The target is the Hypervirulence associated protein TUDOR domain-containing protein from Dikarya, possibly just one domain of it. The site combines a loop near its N-terminus with neighbouring strands, and the binder is an antibody Fv.

Target sequence: MSSPKYMEGQKVEYHPIGGEHSSRTSTSTGKIIRVITEPDAAGSARVTVNASPHDPRYEIENDNTGKRSAVKEDNIERAIE

Starting design: VH: QVQLQQSRAELARPGASVKMSCKASGYTFMVYAIQWVKQRPGQALEWIGYIFPYNGAAKNNQKFKDKATLTADKSSSTAYMQLSSLTSDDSAVYYCARGLYSSHYWGQGTTLTVSS VL: DIVLTQSPAILSVTPGDSVSLSCRASQSVSRSLHWYQQRSHESPRLLITYASELESGIPSRFSGNGSGTDFTLNINSVETEDFGMYFCQQIHELPLTFGGGTKLEIK

Modelled complex:
């Protein structure tokens, strides 16, 4: 089953910038406000993401800044809620 | 394409219970919350509550704590709302909508009429 | 609960007029305020999210602004399909709440 690993409303620890293999000490926390499975604009900057059901994007509201950004599944370290 | 198909109109007597359905299609059901809203004729929307299908967690507006029970069945991709101890104040159109933080997809509404 | 007060309750206009609809929150909701349109006998339609972000498929004559407690929905050059109800909604905290609505009607 090729469903997204994370769901709307989950709190997560993630890497907002720098890709999936960034330093472990450089993470943020936030909540998933949208799961994106088709091409769409996302985040506060309205960047188009080329999402699909097999390669979803997660729009996350950062706990500290309140800004929204979309990340790949591999940028999410874990659900924390 | 995403669709939310709600059950047909209900006619009920005071004191009865009804259970309405919201069948989802065109997306992965467990990924999004389903929320429910009430609208009496000519009035604003009232938020009833939501359910997360992936774990069955639900939360109601305190106003509806003893009125509405929200459930979901992942195997049928269907959310349910049961309204109990019906009164004429429960006569309204009830909508389901996908998502808690933004709701692009809405059901067509289920009209409930409660009359003696 | 956060109360959203919309004004005016009824706005009568001629097609081609430009209008502004107000939504005021009883406490700050930051930018977590959405606008919905509801035509007669239809489900709500999401127009604007997060105060000012126009949703896909919504005409550019719609725009929104505001932050904190005071928010405005603008419709430039009203068209006949725009008549109906407009609701604001806050998603800042539970319970989610809606404004009482503004009815946009033909003069």
């Amino acid at each position: 089953m090729s469903s997204p690993k994370y769901m709307e409303g989950q709190k997560v620890e993630y890497h907002p910038i720098g890709g999936e293999h960034s330093s472990r000490t450089s993470t943020s926390t936030g909540k998933i406000i949208r799961v994106i499975t088709e091409p769409d604009a996302a985040g506060s900057a309205r960047v188009t993401v080329n999402a699909s059901p097999h390669d979803p994007r997660y729009e996350i509201e950062n706990d500290n800044t309140g800004k929204r950004s979309a990340v790949k599944e591999d940028n999410i370290e874990r659900a924390i809620e | 394409q995403v669709q939310l198909q709600q059950s047909r109109a209900e006619l009920a007597r005071p004191g009865a219970s009804v259970k309405m359905s919201c069948k989802a299609s065109g997306y992965t059901f467990m990924v999004y919350a389903i929320q429910w809203v009430k609208q009496r004729p000519g009035q604003a929307l009232e938020w009833i509550g939501y359910i997360f299908p992936y774990n069955g967690a639900a939360k109601n507006n305190q106003k509806f704590k003893d009125k509405a029970t929200l459930t979901a069945d992942k195997s049928s991709s269907t959310a349910y709302m049961q309204l109990s101890s019906l009164t004429s104040d429960d006569s309204a159109v009830y909508y389901c909508a996908r998502g808690l933080y933004s709701s692009h997809y809405w059901g067509q509404g289920t009209t409930l009429t409660v009359s003696s | 609960d956060i109360v959203l007060t919309q004004s005016p309750a009824i706005l009568s206009v001629t097609p081609g007029d430009s209008v502004s609809l107000s939504c005021r929150a009883s406490q700050s909701v930051s930018r977590s305020l959405h606008w919905y349109q509801q035509r007669s006998h239809e489900s709500p339609r999401l127009l604007i999210t997060y105060a000012s972000e126009l949703e896909s498929g919504i005409p550019s004559r719609f725009s929104g602004n505001g932050s904190g407690t005071d928010f405005t929905l603008n419709i430039n050059s009203v068209e006949t399909e725009d008549f109906g109800m407009y609701f604001c909604q806050q998603i800042h905290e539970l319970p989610l709440t809606f404004g009482g609505g503004t009815k946009l009607e033909i003069k």

Numbering runs sequentially along each chain. Binder residues are labelled VH or VL, and unlabelled residues belong to the target. At the start, VH gathers around Met7, Glu8, Ile33 and Val35, while VL meets Arg68. All structures and outcomes here come from computation, not from experiment.

## Round 1: VL 53

Q: VL Glu53, in CDR-L2, forms a salt bridge with Arg68. What happens with glycine in its place?

A: The variant ranks far lower than the starting design, and no reliable pose emerges. This design probably depends on having an acidic partner for Arg68.

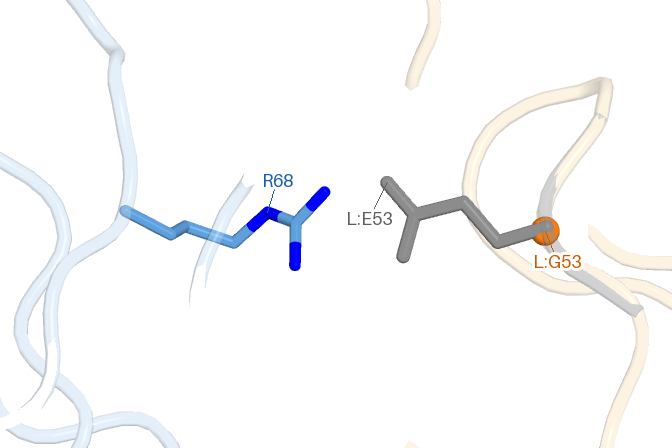
Glycine in place of VL Glu53 near Arg68, with the old side chain gray, the new residue orange and target residues blue. Here and below, any dashes link polar atoms that lie close in one sampled model; only those that persist from model to model count as bonds in the text.

## Round 2: VL 31

Q: VL Arg31, in CDR-L1, has no lasting contact with the target. How does aspartate fare there?

A: It ranks far higher and becomes the current lead. VL Asp31 only grazes Arg68, so the likely benefit is electrostatic: a negative charge replaces a positive one near a target arginine.

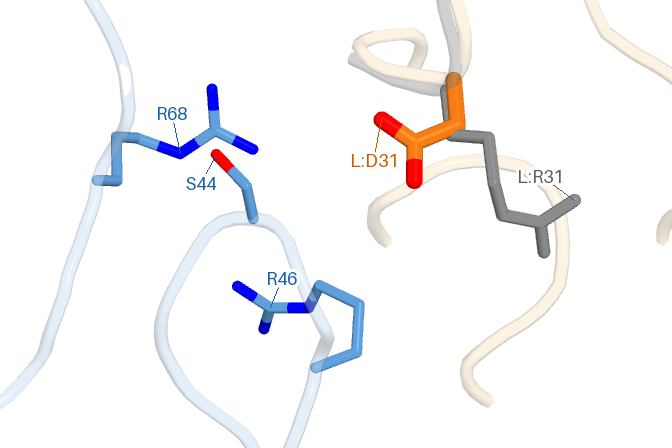
Aspartate in place of VL Arg31, with Ser44, Arg46 and Arg68.

## Round 3: VH 30 and VL 31

Q: VH Met30, in CDR-H1, rests against Met7, and VL Asp31 grazes Arg68. What about leucine in place of the first and lysine in place of the second?

A: The pair ranks far lower. VH Leu30 hardly reaches Met7, and VL Lys31 holds no contact. Restoring positive charge near Arg68 plausibly hurts, though the looser packing may contribute.

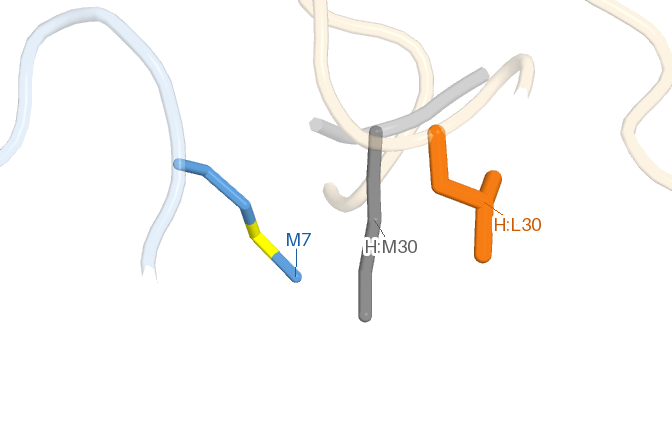
Leucine in place of VH Met30, with Met7.

## Round 4: VH 54 and VL 53

Q: VH Tyr54, in CDR-H2, lies against Met7 and Gln10, while VL Glu53 now just brushes Arg46. What follows from tryptophan in place of VH Tyr54 and glycine in place of VL Glu53?

A: This design ranks higher, and both mutations carry forward. VH Trp54 keeps the packing and adds a hydrogen bond to the Glu8 backbone, a plausible source of the gain. Glycine is probably tolerated this time because VL Glu53 no longer pairs with Arg68 and VL Asp31 supplies a nearby negative charge.

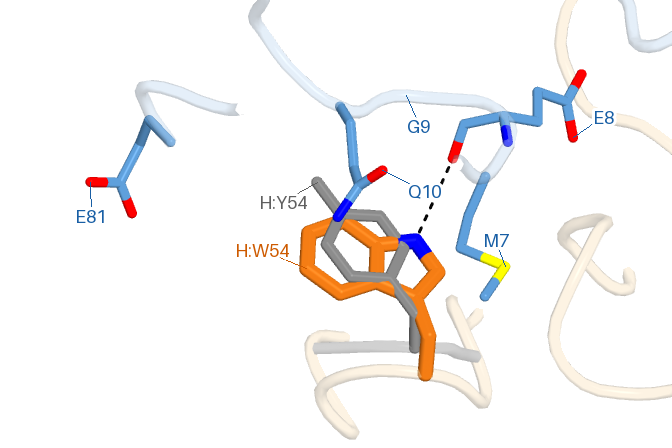
Tryptophan in place of VH Tyr54, with Met7, Glu8, Gly9, Gln10 and Glu81.

## Round 5: VH 32

Q: VH Tyr32, in CDR-H1, contacts Glu8, Arg34 and Val35 and hydrogen-bonds to the Val35 backbone. What does isoleucine do here?

A: It ranks far below the current lead. VH Ile32 only skims the target, the pose shifts, and VH Val31 loses its backbone hydrogen bond with Glu8. A short, nonpolar side chain apparently cannot match tyrosine's reach and hydroxyl.

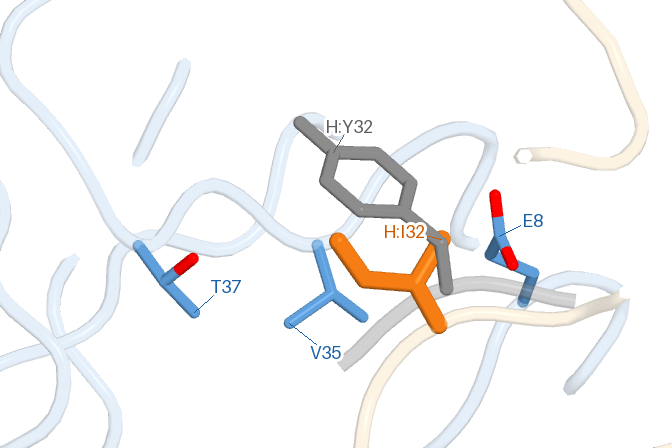
Isoleucine in place of VH Tyr32, with Glu8, Val35 and Thr37.

## Round 6: VH 32, 99 and 101

Q: VH Tyr32 sits against Val35. In CDR-H3, VH Gly99 grazes Glu8, and VH Tyr101 covers Glu8, Lys31 and Ile33, with a backbone hydrogen bond to Glu8. What if they become glycine, proline and tryptophan, respectively?

A: The result ranks lower and adopts a different pose. VH Pro99 meets Glu38, while VH Trp101 takes over the Arg34 contact and the Val35 hydrogen bond. That may partly offset losing VH Tyr32, but the effects cannot be separated.

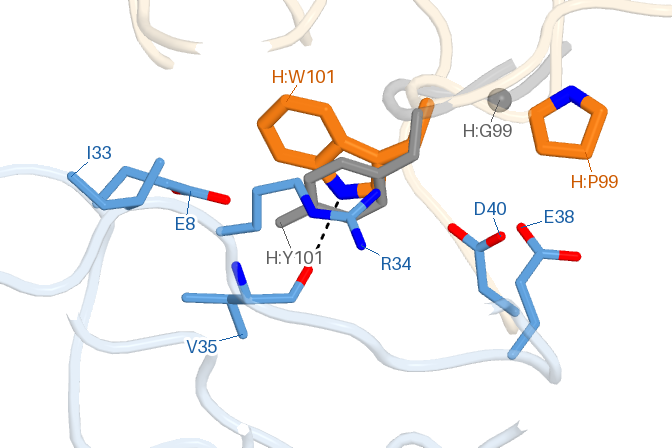
Tryptophan in place of VH Tyr101 and proline in place of VH Gly99, with Glu8, Ile33, Arg34, Val35, Glu38 and Asp40.

## Round 7: VH 56

Q: VH Gly56, in CDR-H2, makes no regular target contact. How does aspartate compare?

A: The ranking is essentially unchanged, and the current lead stays. VH Asp56 also stays clear of the target, so its charge probably has little to act on.

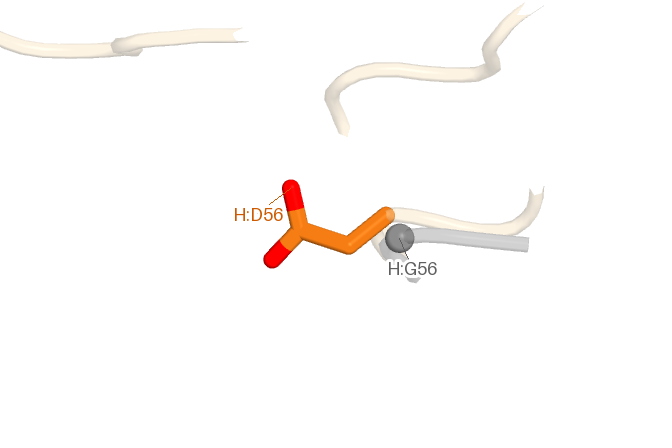
Aspartate in place of VH Gly56, with no target residue near enough to be drawn.

## Round 8: VH 54

Q: VH Trp54 lies against Met7 and Gln10 and hydrogen-bonds to the Glu8 backbone. What happens with phenylalanine?

A: The design ranks far lower. Its pose changes, putting VH Phe54 against Pro53 and His54. Tyrosine and tryptophan both hold the original site, suggesting that it favors a larger ring bearing a polar group.

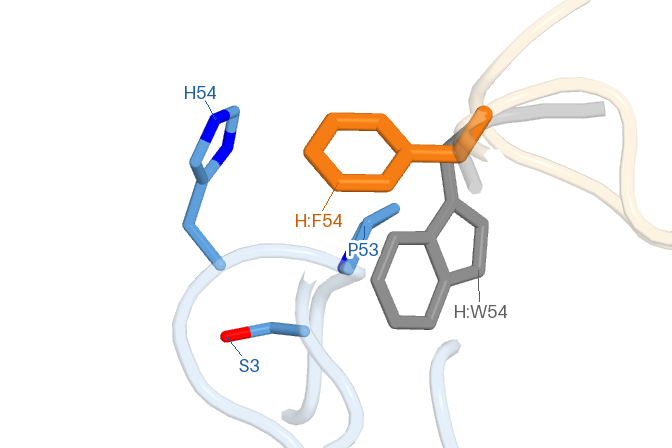
Phenylalanine in place of VH Trp54, with Ser3, Pro53 and His54.

## Round 9: VH 101

Q: VH Tyr101 covers Glu8, Lys31 and Ile33, and its backbone hydrogen-bonds to Glu8. What about proline in its place?

A: Proline ranks far lower, with no dependable pose. It removes both the aromatic ring and the backbone NH and constrains the loop, any of which could unsettle CDR-H3.

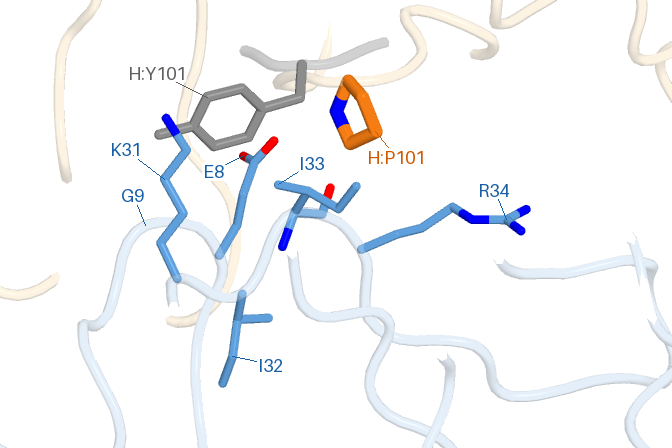
Proline in place of VH Tyr101, with Glu8, Gly9 and Lys31 through Arg34.

## Round 10: VH 32, VL 50 and VL 56

Q: VH Tyr32 contacts Glu8, Arg34 and Val35. In CDR-L2, VL Tyr50 leans on Arg68 and VL Ser56 brushes Asp40. How do arginine, serine and tyrosine fare in their respective places?

A: Together they rank far lower. VH Arg32 forms a salt bridge with Glu8 and keeps the Val35 hydrogen bond, but neither new VL residue holds a contact. The pose shifts, and VH Tyr101 leaves Glu8 and Lys31. The new charge pair seemingly cannot make up for the lost packing.

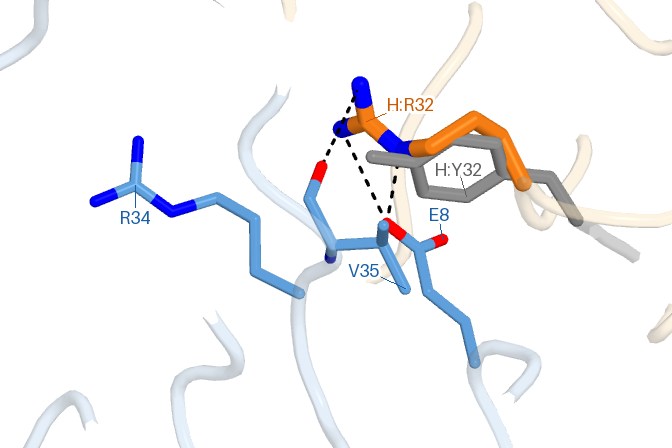
Arginine in place of VH Tyr32, with Glu8, Arg34 and Val35.

## Round 11: VL 52

Q: VL Ser52, in CDR-L2, has no consistent target contact. What does asparagine do there?

A: It ranks about level with the current lead and is not kept. VL Asn52 just reaches Arg46, probably too lightly to matter.

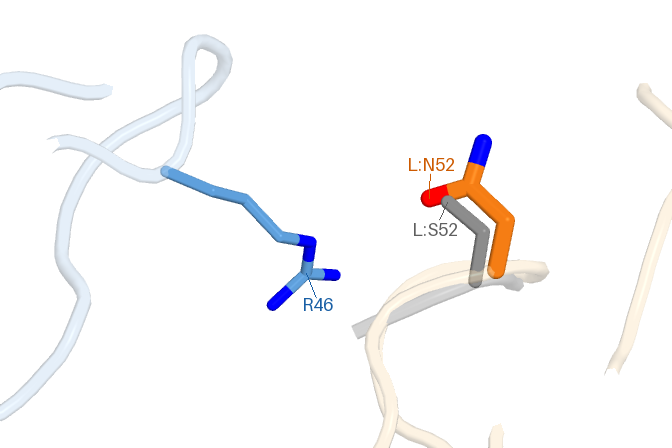
Asparagine in place of VL Ser52, with Arg46.

## Round 12: VH 33, VH 100 and VL 56

Q: VH Ala33 and VH Leu100 hydrogen-bond to Glu8 through their backbones, and VL Ser56 brushes Asp40. What comes of serine in place of VH Ala33, alanine in place of VH Leu100 and lysine in place of VL Ser56?

A: The combination ranks higher and becomes the current lead. Both backbone bonds survive, and VH Ser33 adds a side-chain hydrogen bond to Glu8, although VH Tyr101 loses its own backbone bond there. VL Lys56 forms a salt bridge with Glu38 and a hydrogen bond to the Pro39 backbone. The new polar groups suit these acidic residues, but no single mutation can take the credit.

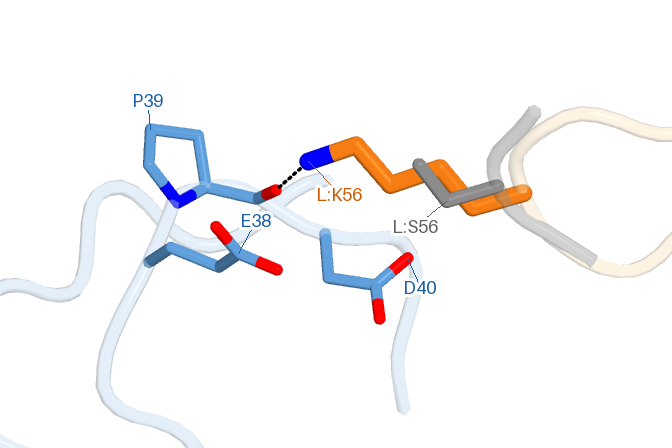
Lysine in place of VL Ser56, with Glu38, Pro39 and Asp40.

## Round 13: VH 30, VH 100 and VL 91

Q: VH Met30 rests on Met7, VH Ala100 bonds to Glu8 through its backbone, and VL Ile91, in CDR-L3, has no stable target contact. What if they become alanine, leucine and serine, respectively?

A: This set ranks far lower. VH Ala30 scarcely meets Met7, and VH Leu100 lies against Glu8, Lys31 and Ile33 without the backbone bond. VH Phe52 and VH Tyr101 both lose their packing against Glu8. Earlier leads carry VH Leu100, so leucine alone is a doubtful explanation.

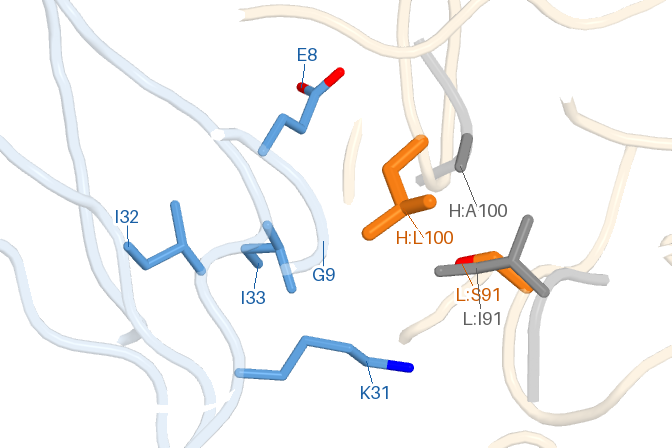
Leucine in place of VH Ala100 and serine in place of VL Ile91, with Glu8, Gly9 and Lys31 through Ile33.

## Round 14: VH 52, VH 101 and VL 53

Q: VH Phe52, in CDR-H2, covers Glu8 and Gly9. VH Tyr101 spans those residues plus Lys31 and Ile33, and VL Gly53 grazes Arg46. How do glutamine, tryptophan and threonine fare in their respective places?

A: The design falls far below the current lead. VH Trp101 keeps most of the packing and VL Thr53 meets Arg46, but VH Gln52 holds no contact. The VH Trp54 hydrogen bond, the VL Lys56 salt bridge and a backbone bond from VL Leu54 to Arg46 all disappear. These scattered losses may together explain the drop.

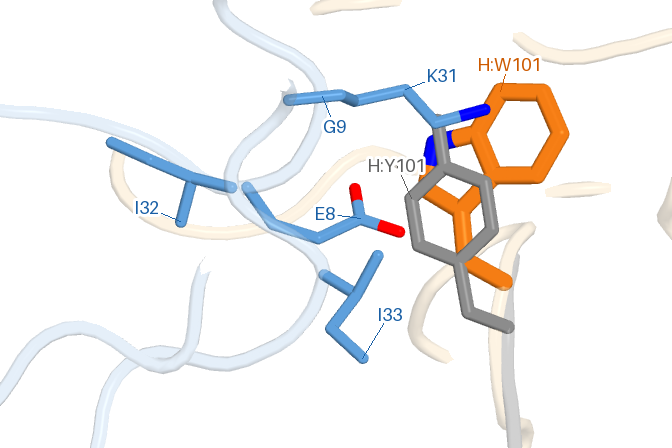
Tryptophan in place of VH Tyr101, with Glu8, Gly9 and Lys31 through Ile33.

## Round 15: VL 50

Q: VL Tyr50 now lies against Ile33 and Arg68. What happens with proline in its place?

A: It ranks far lower. VL Pro50 meets Arg46 instead, the pose shifts, and VH Tyr32 loses its hydrogen bond to Val35. The tyrosine ring probably helps position the whole Fv, and proline may also distort CDR-L2.

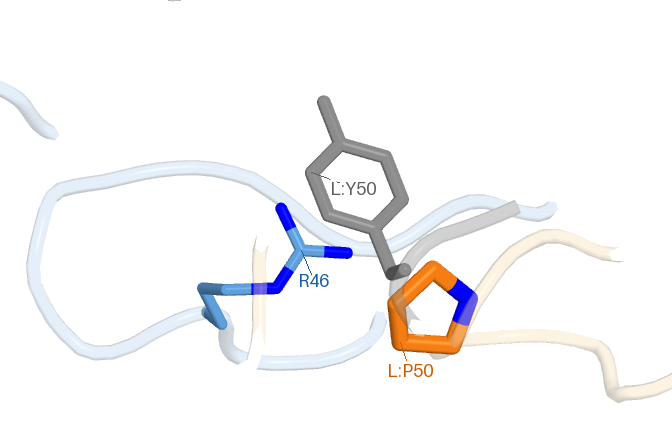
Proline in place of VL Tyr50, with Arg46.

## Round 16: VH 52 and 101

Q: VH Phe52 and VH Tyr101 both contact Glu8 and Gly9, and the tyrosine extends to Lys31 and Ile33. What about leucine in place of VH Phe52 and arginine in place of VH Tyr101?

A: A far lower ranking follows. VH Leu52 keeps only Gly9, VH Arg101 trades its packing for a salt bridge with Glu61, and VH Ala100 loses its bond to Glu8. A charge pair elsewhere seems a poor substitute for rings around Glu8.

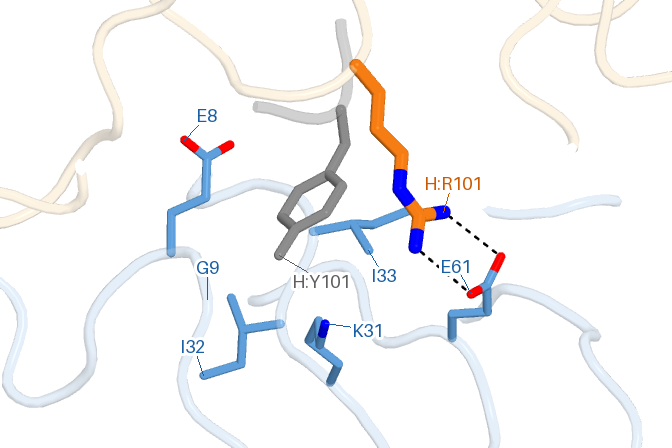
Arginine in place of VH Tyr101, with Glu8, Gly9, Lys31 through Ile33, and Glu61.

## Round 17: VH 52, 54 and 101

Q: VH Phe52, VH Trp54 and VH Tyr101 together cover Met7 through Gln10, Lys31 and Ile33. What if they become lysine, serine and isoleucine, respectively?

A: The variant ranks far lower and has no trustworthy pose. Removing these rings together probably strips away too much packing, though their individual shares are unknown.

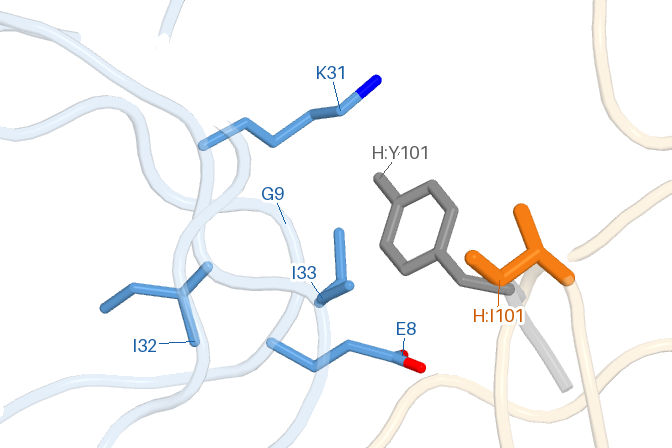
Isoleucine in place of VH Tyr101, with Glu8, Gly9 and Lys31 through Ile33.

## Round 18: VH 99

Q: VH Gly99 only grazes Glu8. How does threonine fare in its place?

A: Threonine ranks far lower, and the pose becomes uncertain. So light a contact does not explain this. CDR-H3 may need glycine's small size or flexibility to fit around Glu8.

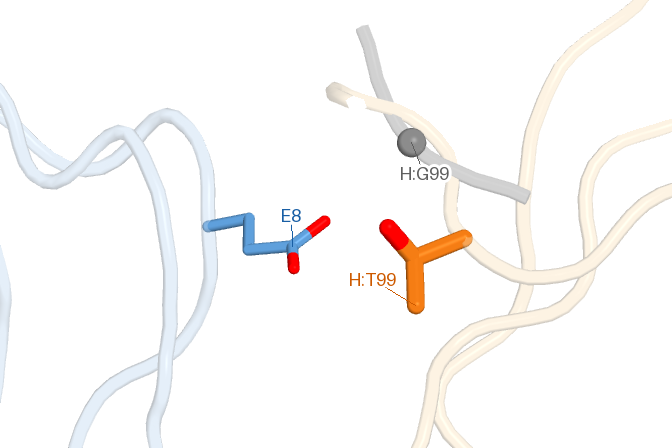
Threonine in place of VH Gly99, with Glu8.

## What the target wants

The best design comes from round 12. It ranks far higher than the start and has a confidently predicted interface, carrying VH Ser33, VH Trp54, VH Ala100, VL Asp31, VL Gly53 and VL Lys56.

Final design: VH: QVQLQQSRAELARPGASVKMSCKASGYTFMVYSIQWVKQRPGQALEWIGYIFPWNGAAKNNQKFKDKATLTADKSSSTAYMQLSSLTSDDSAVYYCARGAYSSHYWGQGTTLTVSS VL: DIVLTQSPAILSVTPGDSVSLSCRASQSVSDSLHWYQQRSHESPRLLITYASGLEKGIPSRFSGNGSGTDFTLNINSVETEDFGMYFCQQIHELPLTFGGGTKLEIK

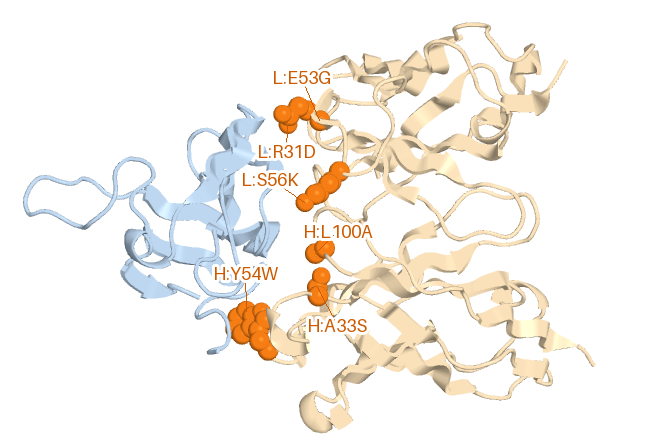
The final complex, with the target pale blue, the binder pale orange and side chains that differ from the start as orange spheres.

The predictions favor an interface centred on Glu8, held by hydrogen bonds from VH Val31, VH Ser33, VH Trp54 and VH Ala100. Around it they favor aromatic side chains: VH Tyr32 at Arg34 and Val35, VH Trp54 at Met7 and Gln10, VH Tyr101 at Lys31 and Ile33, and VL Tyr50 at Ile33 and Arg68. VH Phe52 over Gly9 and VH Met30 against Met7 also look worth keeping, though neither is changed alone.

At the edges, the models favor complementary charges. VL Asp31 forms a salt bridge with Arg68 in the final design, and VL Lys56 pairs with Glu38.

The predictions argue against positive charge at VL 31, leaving Arg68 without an acidic neighbour, proline at VH 101 or VL 50, phenylalanine at VH 54, replacing VH Gly99, and giving up aromatic packing for a salt bridge.